The starting design is an 87-residue minibinder that lays its second helix against a MarR family DNA-binding transcriptional regulator from Streptococcus gallolyticus. All structures and binding effects described here are computed, and none has been tested experimentally.

Target sequence: MHNNIQEYLDTHLVFSIKKLDRALDKFMEKYFQKLGLTPSYAIILTILNKENGKIQKDIAELLCITPPTLTRLIEKLTYKGYVQIISEGRTKRIYLTDKAREIMPEIQKAFHESKQHLEKLIKNDNTNNLVVELNKITKNIH

Starting binder: GKEELIKEVKKLYKKSSKLVNKVIKEASGKNRKRAERFKRPLEYWYDRFEQEVDEATEEELREFVNIMRGLLKLIKRLEKKVKKENQ

Folding the sequences together gives this model.
């Protein structure tokens, strides 16, 4: 069969997305190394900058990650001094600290510059359409 | 094996963290700011390690060890520069 393994994998959505995810991790390294926060931490802080005091459960749902995964991220952000957890019975609300507000402009710059650079590399009028389609797929699998 | 590589990453991080904090304490002016900013890649890579370790392959763990060794070498160079300037 001359239909090689690479041709098969290129038609497979799951493999293609995993390859893209790894490529994007590599692409983002230079922006986030100098920030000192991973994209996972930075996006949590960005969410809280838009809506401070958000319930931990709602953050996990928004990011499509498991509650245990989010718990570990929040514990680490707390240890780093970026967030504070306030418990109200069974509900945990997450608040930004002054340290988080101080670095927020650098977070915003890292996301902005990486987005601009990536859009230039893609050179595709349909970038917005791609994002819409990826979000549709995610919703349908959920 | 994987456990040895995980221990090595944690060991290198502890060494690097101690050393960079020492350098920050000893440096002044521009060199203190340089040392403070050097913490950023150190924390980034250790955060990546912690987030990925449960599913990391042995090859990926070796990459983390190599990165942490490189960072420690760079911190040691900065330490020497600061000590020289404090003389």

The binder's Y44 rests on target residues E29, F32, Q33, G36 and T38, with binder W45 beside it. Binder R40 hydrogen-bonds to the backbone of target K34, and binder Q51 to target T38. The binder's acidic E43, D47 and E50 face the target's K76 and K80. Each step alters the parent sequence, meaning the best design so far.

The first step changes P to S at position 41, E to A at 43, E to I at 50 and Q to F at 51. This binder is predicted to bind far less tightly. Salt bridges to target K80 and K76 are removed, and phenylalanine cannot replace the hydrogen bond to target T38. No reliable pose emerges, so blaming these losses is an inference.

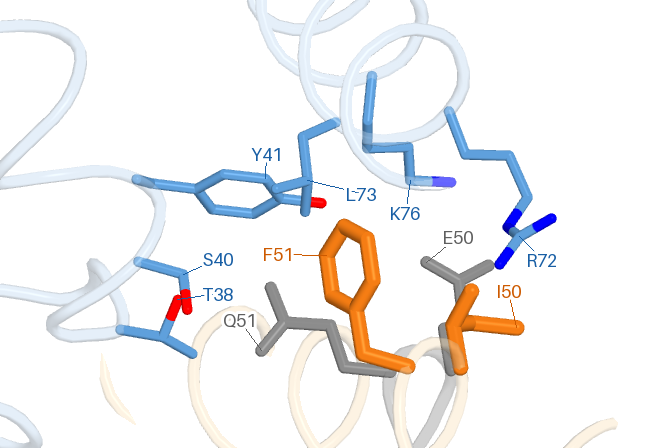
Q to F at 51 and E to I at 50, overlaid on the parent pose, with old side chains gray, new ones orange and target residues, including T38 and K76, blue. Dashes in these pictures mark polar contacts in a single prediction; the text counts only contacts that most of the models share.

Next come E to R at position 3, P to V at 41, W to H at 45 and E to Y at 55, with essentially no change in computed affinity. Valine packs against target Q33, and histidine hydrogen-bonds to target E29 as well as Q33. Elsewhere, salt bridges form to target K76 and R22, while those from binder R40 and E43 disappear. Gains and losses may cancel, and the parent sequence stays.

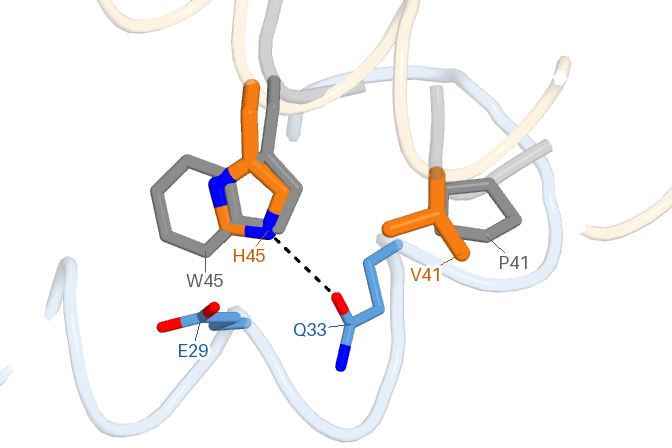
W to H at 45 and P to V at 41, with target E29 and Q33.

After R to N at position 40, E to K at 43 and Q to E at 51, the binder is expected to hold on far more loosely. Its placement is uncertain, but asparagine may be too short to reach the backbone of target K34, and the new lysine would face the like-charged target K80.

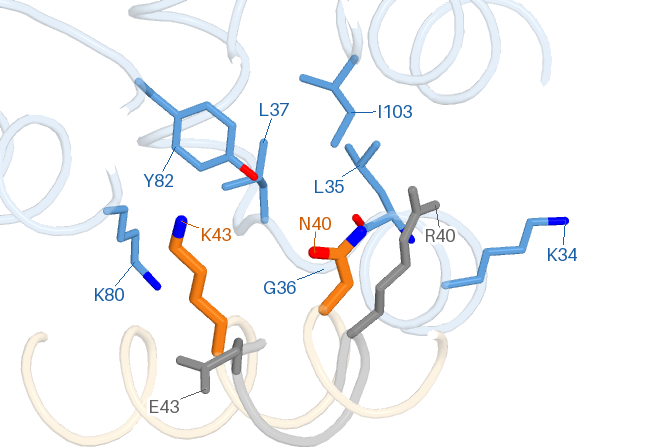
R to N at 40 and E to K at 43 on the parent pose, with target K34 and K80.

With P to L at position 41, E to F at 43, Y to N at 44 and Q to E at 51, predicted affinity is greatly diminished. There is no dependable pose to inspect, though a small asparagine could hardly cover the tyrosine's broad patch around target F32.

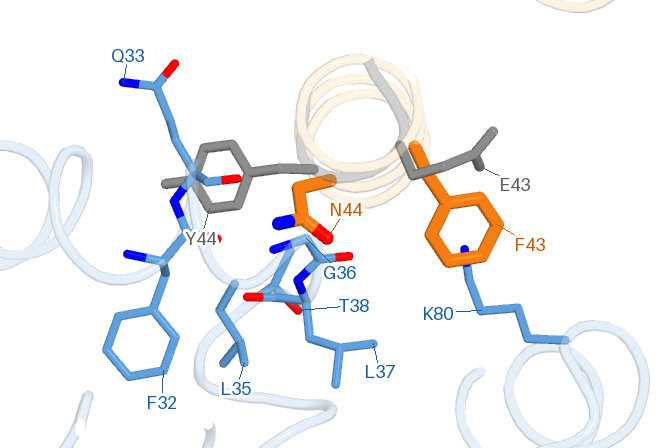
Y to N at 44 and E to F at 43 on the parent pose, with target F32 and K80.

Once D to K at position 47, R to Q at 48, E to K at 50 and Q to N at 51 are introduced, the design becomes a much weaker binder in the model. It adopts a different pose, where only Q48 of the new residues grazes the target, at H112 and Q116. Lysines facing target K76 and K80 plausibly disfavor the original arrangement.

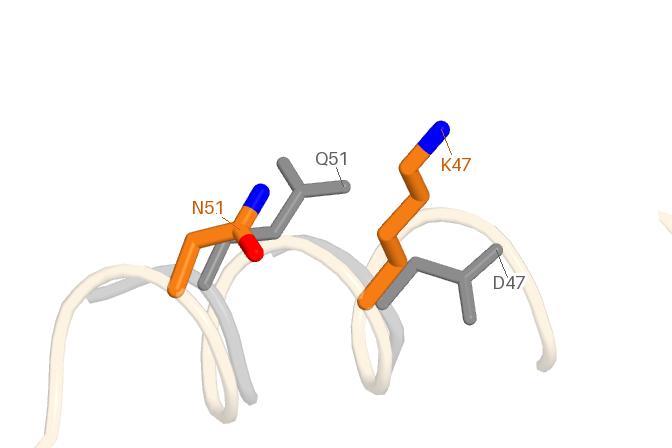
Q to N at 51 and D to K at 47, with the old binder overlaid on the new pose and no target residue close enough to draw.

Following E to Y at position 43, Y to R at 44, D to E at 47 and Q to H at 51, binding is predicted to be far less tight. The variant has no settled pose. Trading the central ring for a flexible, charged chain is one suspect, but the partners of target K80 and T38 change too.

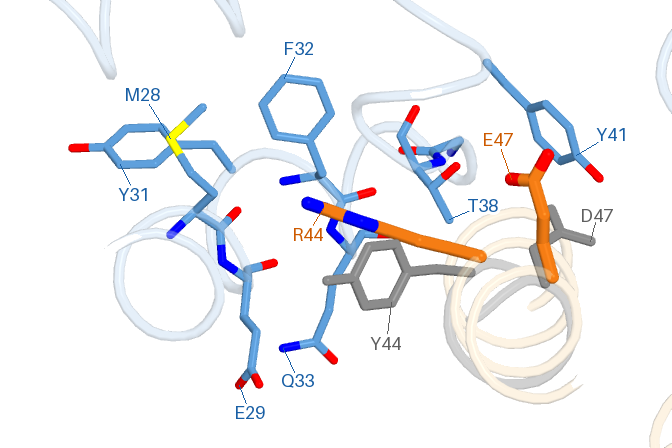
Y to R at 44 and D to E at 47 on the parent pose, with target F32, T38 and Y41.

The variant with R to Y at position 37, R to A at 40 and E to D at 50 shows a loss in computed affinity. Alanine still touches target K34 but gives up the backbone hydrogen bond and the contacts with target L35, G36 and E106. That probably outweighs the aspartate's salt bridges to target R72 and K76. The tyrosine finds no lasting partner.

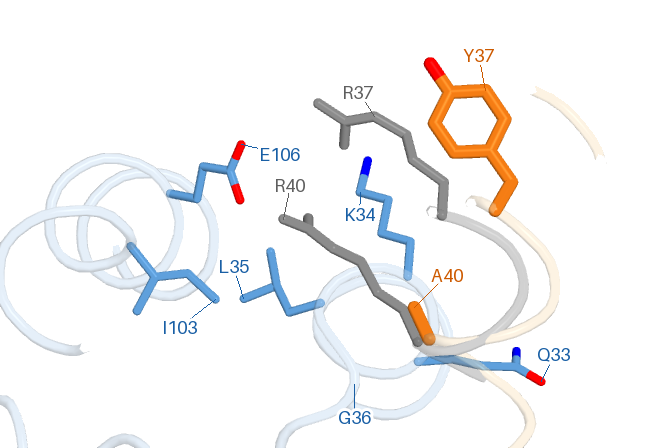
R to A at 40 and R to Y at 37, with target K34, L35, G36 and E106.

After R to K at position 40, E to D at 43, R to K at 48 and Q to E at 51, the modeled hold is far looser. No trustworthy pose explains why. All but the last change preserve charge, but keeping a charge does not keep a side chain's reach or hydrogen-bonding geometry.

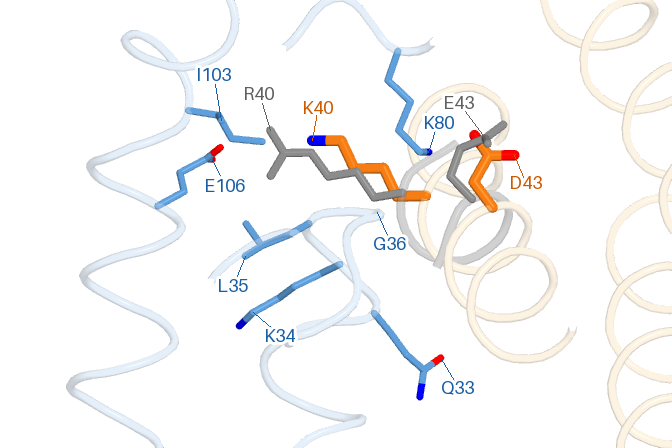
R to K at 40 and E to D at 43, with target K34, K80 and E106.

With R to Y at position 37, P to V at 41, E to I at 43 and W to H at 45, predicted affinity improves, and this becomes the parent sequence. Tyrosine lies against target K34, valine meets target Q33, and histidine hydrogen-bonds to target E29 and Q33. Isoleucine only brushes target G36 and K80, forfeiting a salt bridge. Binder R48 shifts from target E29 to D25 and T38, binder E63 pairs with target K26, and binder R40 releases target E106. The same valine and histidine brought no net gain in the second step, so the surrounding changes seem to matter.

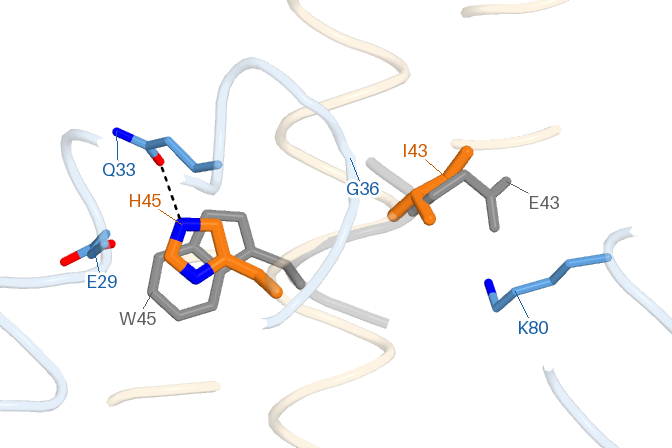
W to H at 45 and E to I at 43, with target E29, Q33, G36 and K80.

Introducing Y to V at position 37, E to F at 50 and E to Y at 63 gives a much weaker predicted binder. Its pose is unresolved, but neutral rings cannot keep the salt bridges to target K76 and K26, and valine offers target K34 less surface.

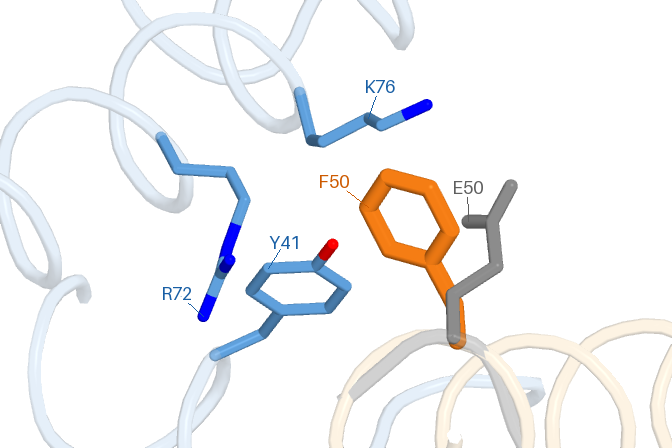
E to F at 50 on the parent pose, with target Y41, R72 and K76.

Following Y to F at position 44, D to W at 47 and R to T at 48, the binder is expected to bind far less tightly. It cannot be placed reliably. The charges that paired with target K80 and D25 vanish along with the tyrosine hydroxyl, so this step cannot tell us whether the hydroxyl matters.

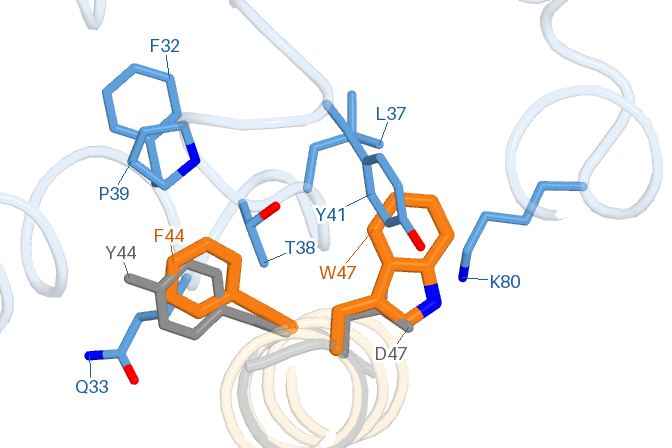
Y to F at 44 and D to W at 47 on the parent pose, with target F32, Y41 and K80.

Changing R to W at position 40, E to Y at 50 and E to Y at 63 brings a large loss in computed affinity. The pose is again uncertain. Bulky aromatics seem poor substitutes for the charged side chains that engaged target K34, K76 and K26.

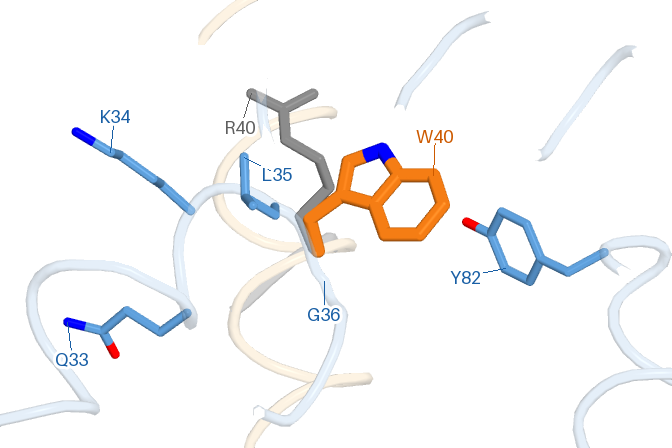
R to W at 40 on the parent pose, with target K34, L35 and G36.

After R to Q at position 48, E to D at 50, Q to R at 51 and E to I at 60, the predicted grip is much looser. No clear pose results. Glutamine cannot form a salt bridge with target D25, and a long, positive arginine may fit poorly beside target T38.

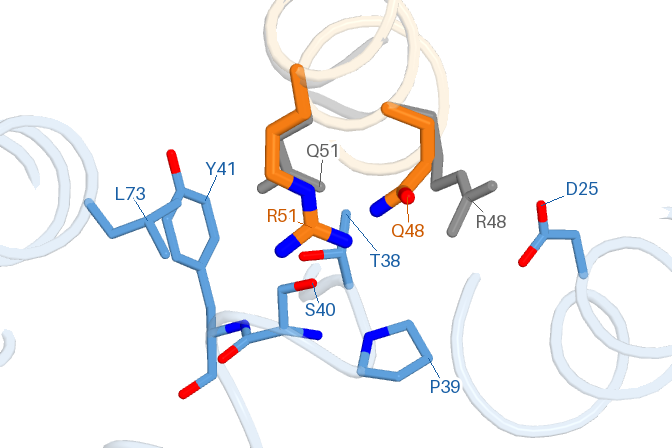
R to Q at 48 and Q to R at 51 on the parent pose, with target D25, T38 and S40.

With Y to W at position 44, Q to L at 51, E to Q at 60 and E to V at 63, modeled affinity falls sharply. Without a convincing pose, the causes are conjecture: tryptophan may crowd the tyrosine's site, leucine cannot hydrogen-bond to target T38, and valine cannot pair with target K26.

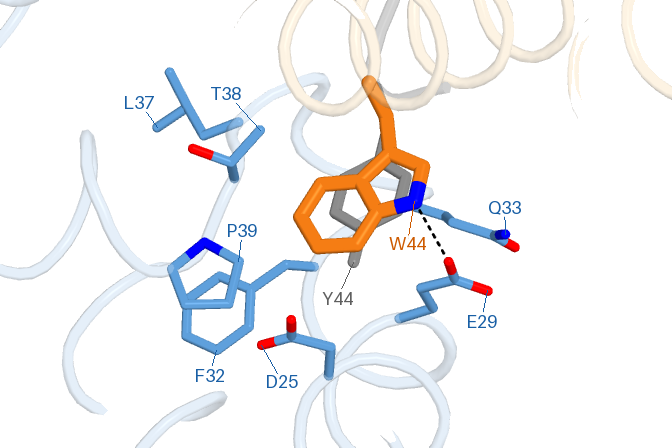
Y to W at 44, with target E29, F32, Q33 and T38.

Once E to D at position 50, Q to E at 51 and E to H at 55 are introduced, the design becomes a tighter predicted binder and the new parent sequence. Aspartate keeps the salt bridge to target K76, while glutamate hydrogen-bonds to target S40 as well as T38. Histidine has no lasting contact, and binder Y44 loses touch with target G36. A carboxylate accepting bonds from neighboring hydroxyls is an appealing explanation, although no variant isolates it. The same glutamate appeared in much poorer variants that also altered binder R40 or Y44, so any benefit may depend on those residues.

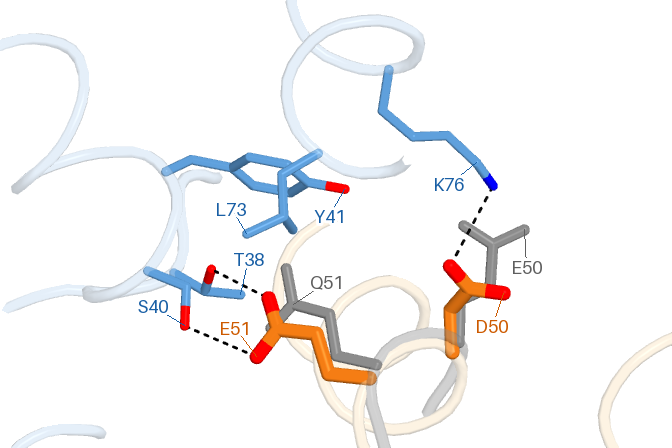
Q to E at 51 and E to D at 50, with target T38, S40 and K76.

Following D to S at position 50, E to L at 51, E to K at 60 and E to Q at 63, binding is predicted to be far less tight. Leucine still packs against target T38, but the hydrogen bonds there and to target S40 are gone, as are salt bridges to target K76, R22 and K26. These acids appear to matter collectively.

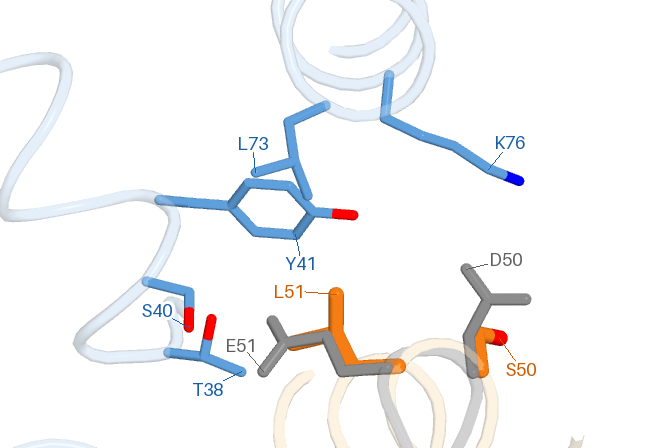
E to L at 51 and D to S at 50, with target T38, S40 and K76.

The variant with K to R at position 25, L to A at 78 and K to R at 81 shows about the same computed affinity. These positions, on the first and third helices, have no steady contact with the target before or after. The changes are not kept.

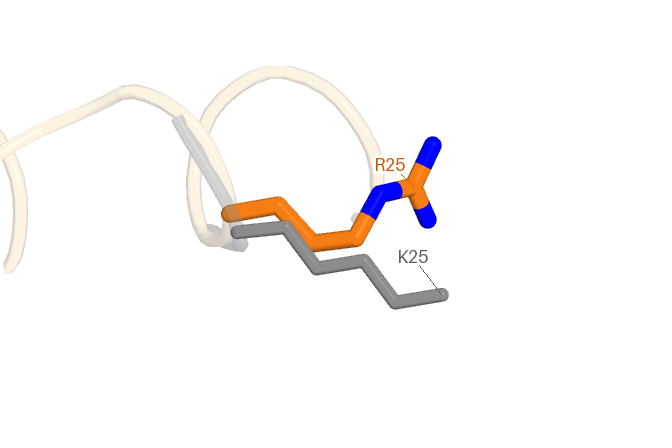
K to R at 25, with no target residue close enough to draw.

After Y to D at position 37, R to Q at 40, Y to L at 44 and E to Q at 51, the binder is expected to hold on far more loosely. No pose is well supported. Much of the packing along target F32 to T38 is probably disturbed at once, so no single change can take the blame.

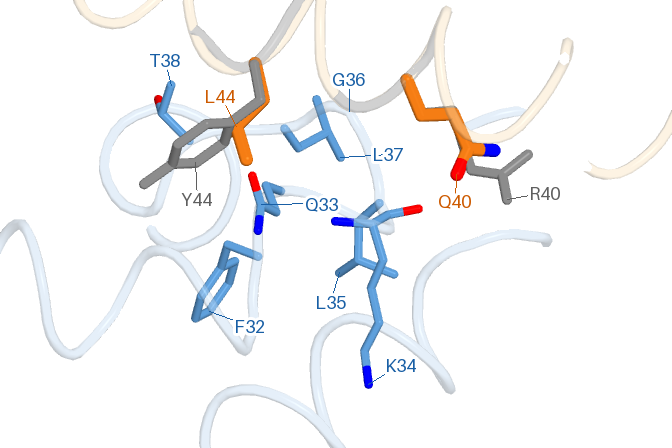
Y to L at 44 and R to Q at 40 on the parent pose, with target F32 through T38.

With S to K at position 28, Y to R at 37, H to W at 45 and E to G at 85, predicted affinity is diminished. Arginine loses the packing on target K34, and tryptophan lacks the hydrogen bond to target E29, although binder R48 regains its salt bridge there. Binder positions 28 and 85 make no steady contact, which points to the reversions at 37 and 45 without separating them.

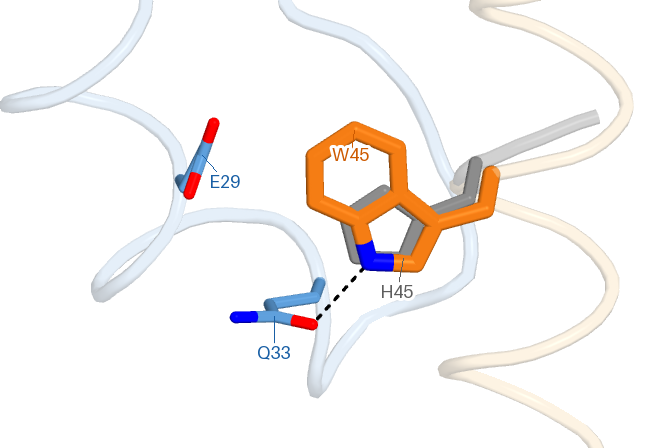
H to W at 45, with target E29 and Q33.

The best design combines the changes from the ninth and fifteenth steps. It has a confidently modeled interface and is predicted to bind far better than the start.

Final binder: GKEELIKEVKKLYKKSSKLVNKVIKEASGKNRKRAEYFKRVLIYHYDRFDEEVDHATEEELREFVNIMRGLLKLIKRLEKKVKKENQ

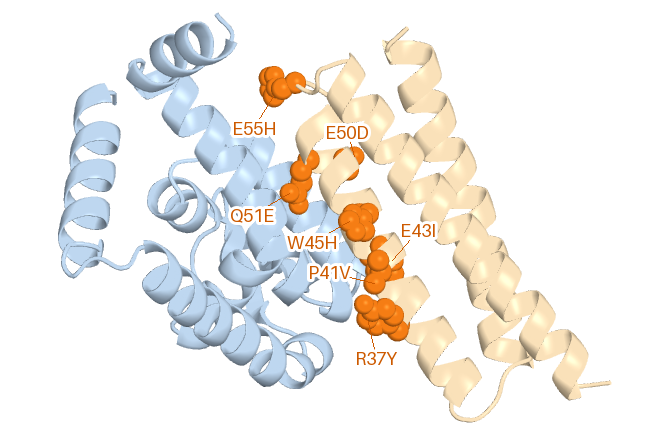
The final complex, with the target pale blue, the binder pale orange and side chains that differ from the start as orange spheres.

For this target, the predictions favor a helix with a tyrosine at its center and well-matched polar groups around it, bearing in mind that every step changed several positions. Binder Y44 covers the patch around target F32, and binder R40 reaches the backbone of target K34. Nearby, the favored combination is an aromatic at 37 against target K34, a small hydrophobic residue at 41 against target Q33, and histidine at 45 bonding to target E29 and Q33.

Around that center, the models prefer binder acids at 47, 50, 60 and 63, facing target K80, K76, R22 and K26 respectively, along with glutamate at 51 for target T38 and S40 and arginine at 48 for target D25. The acid at binder position 43 appears dispensable. The predictions argue against replacing binder R40 or Y44, putting positive charges opposite the target's lysines, or trading the favored acids for hydrophobic bulk.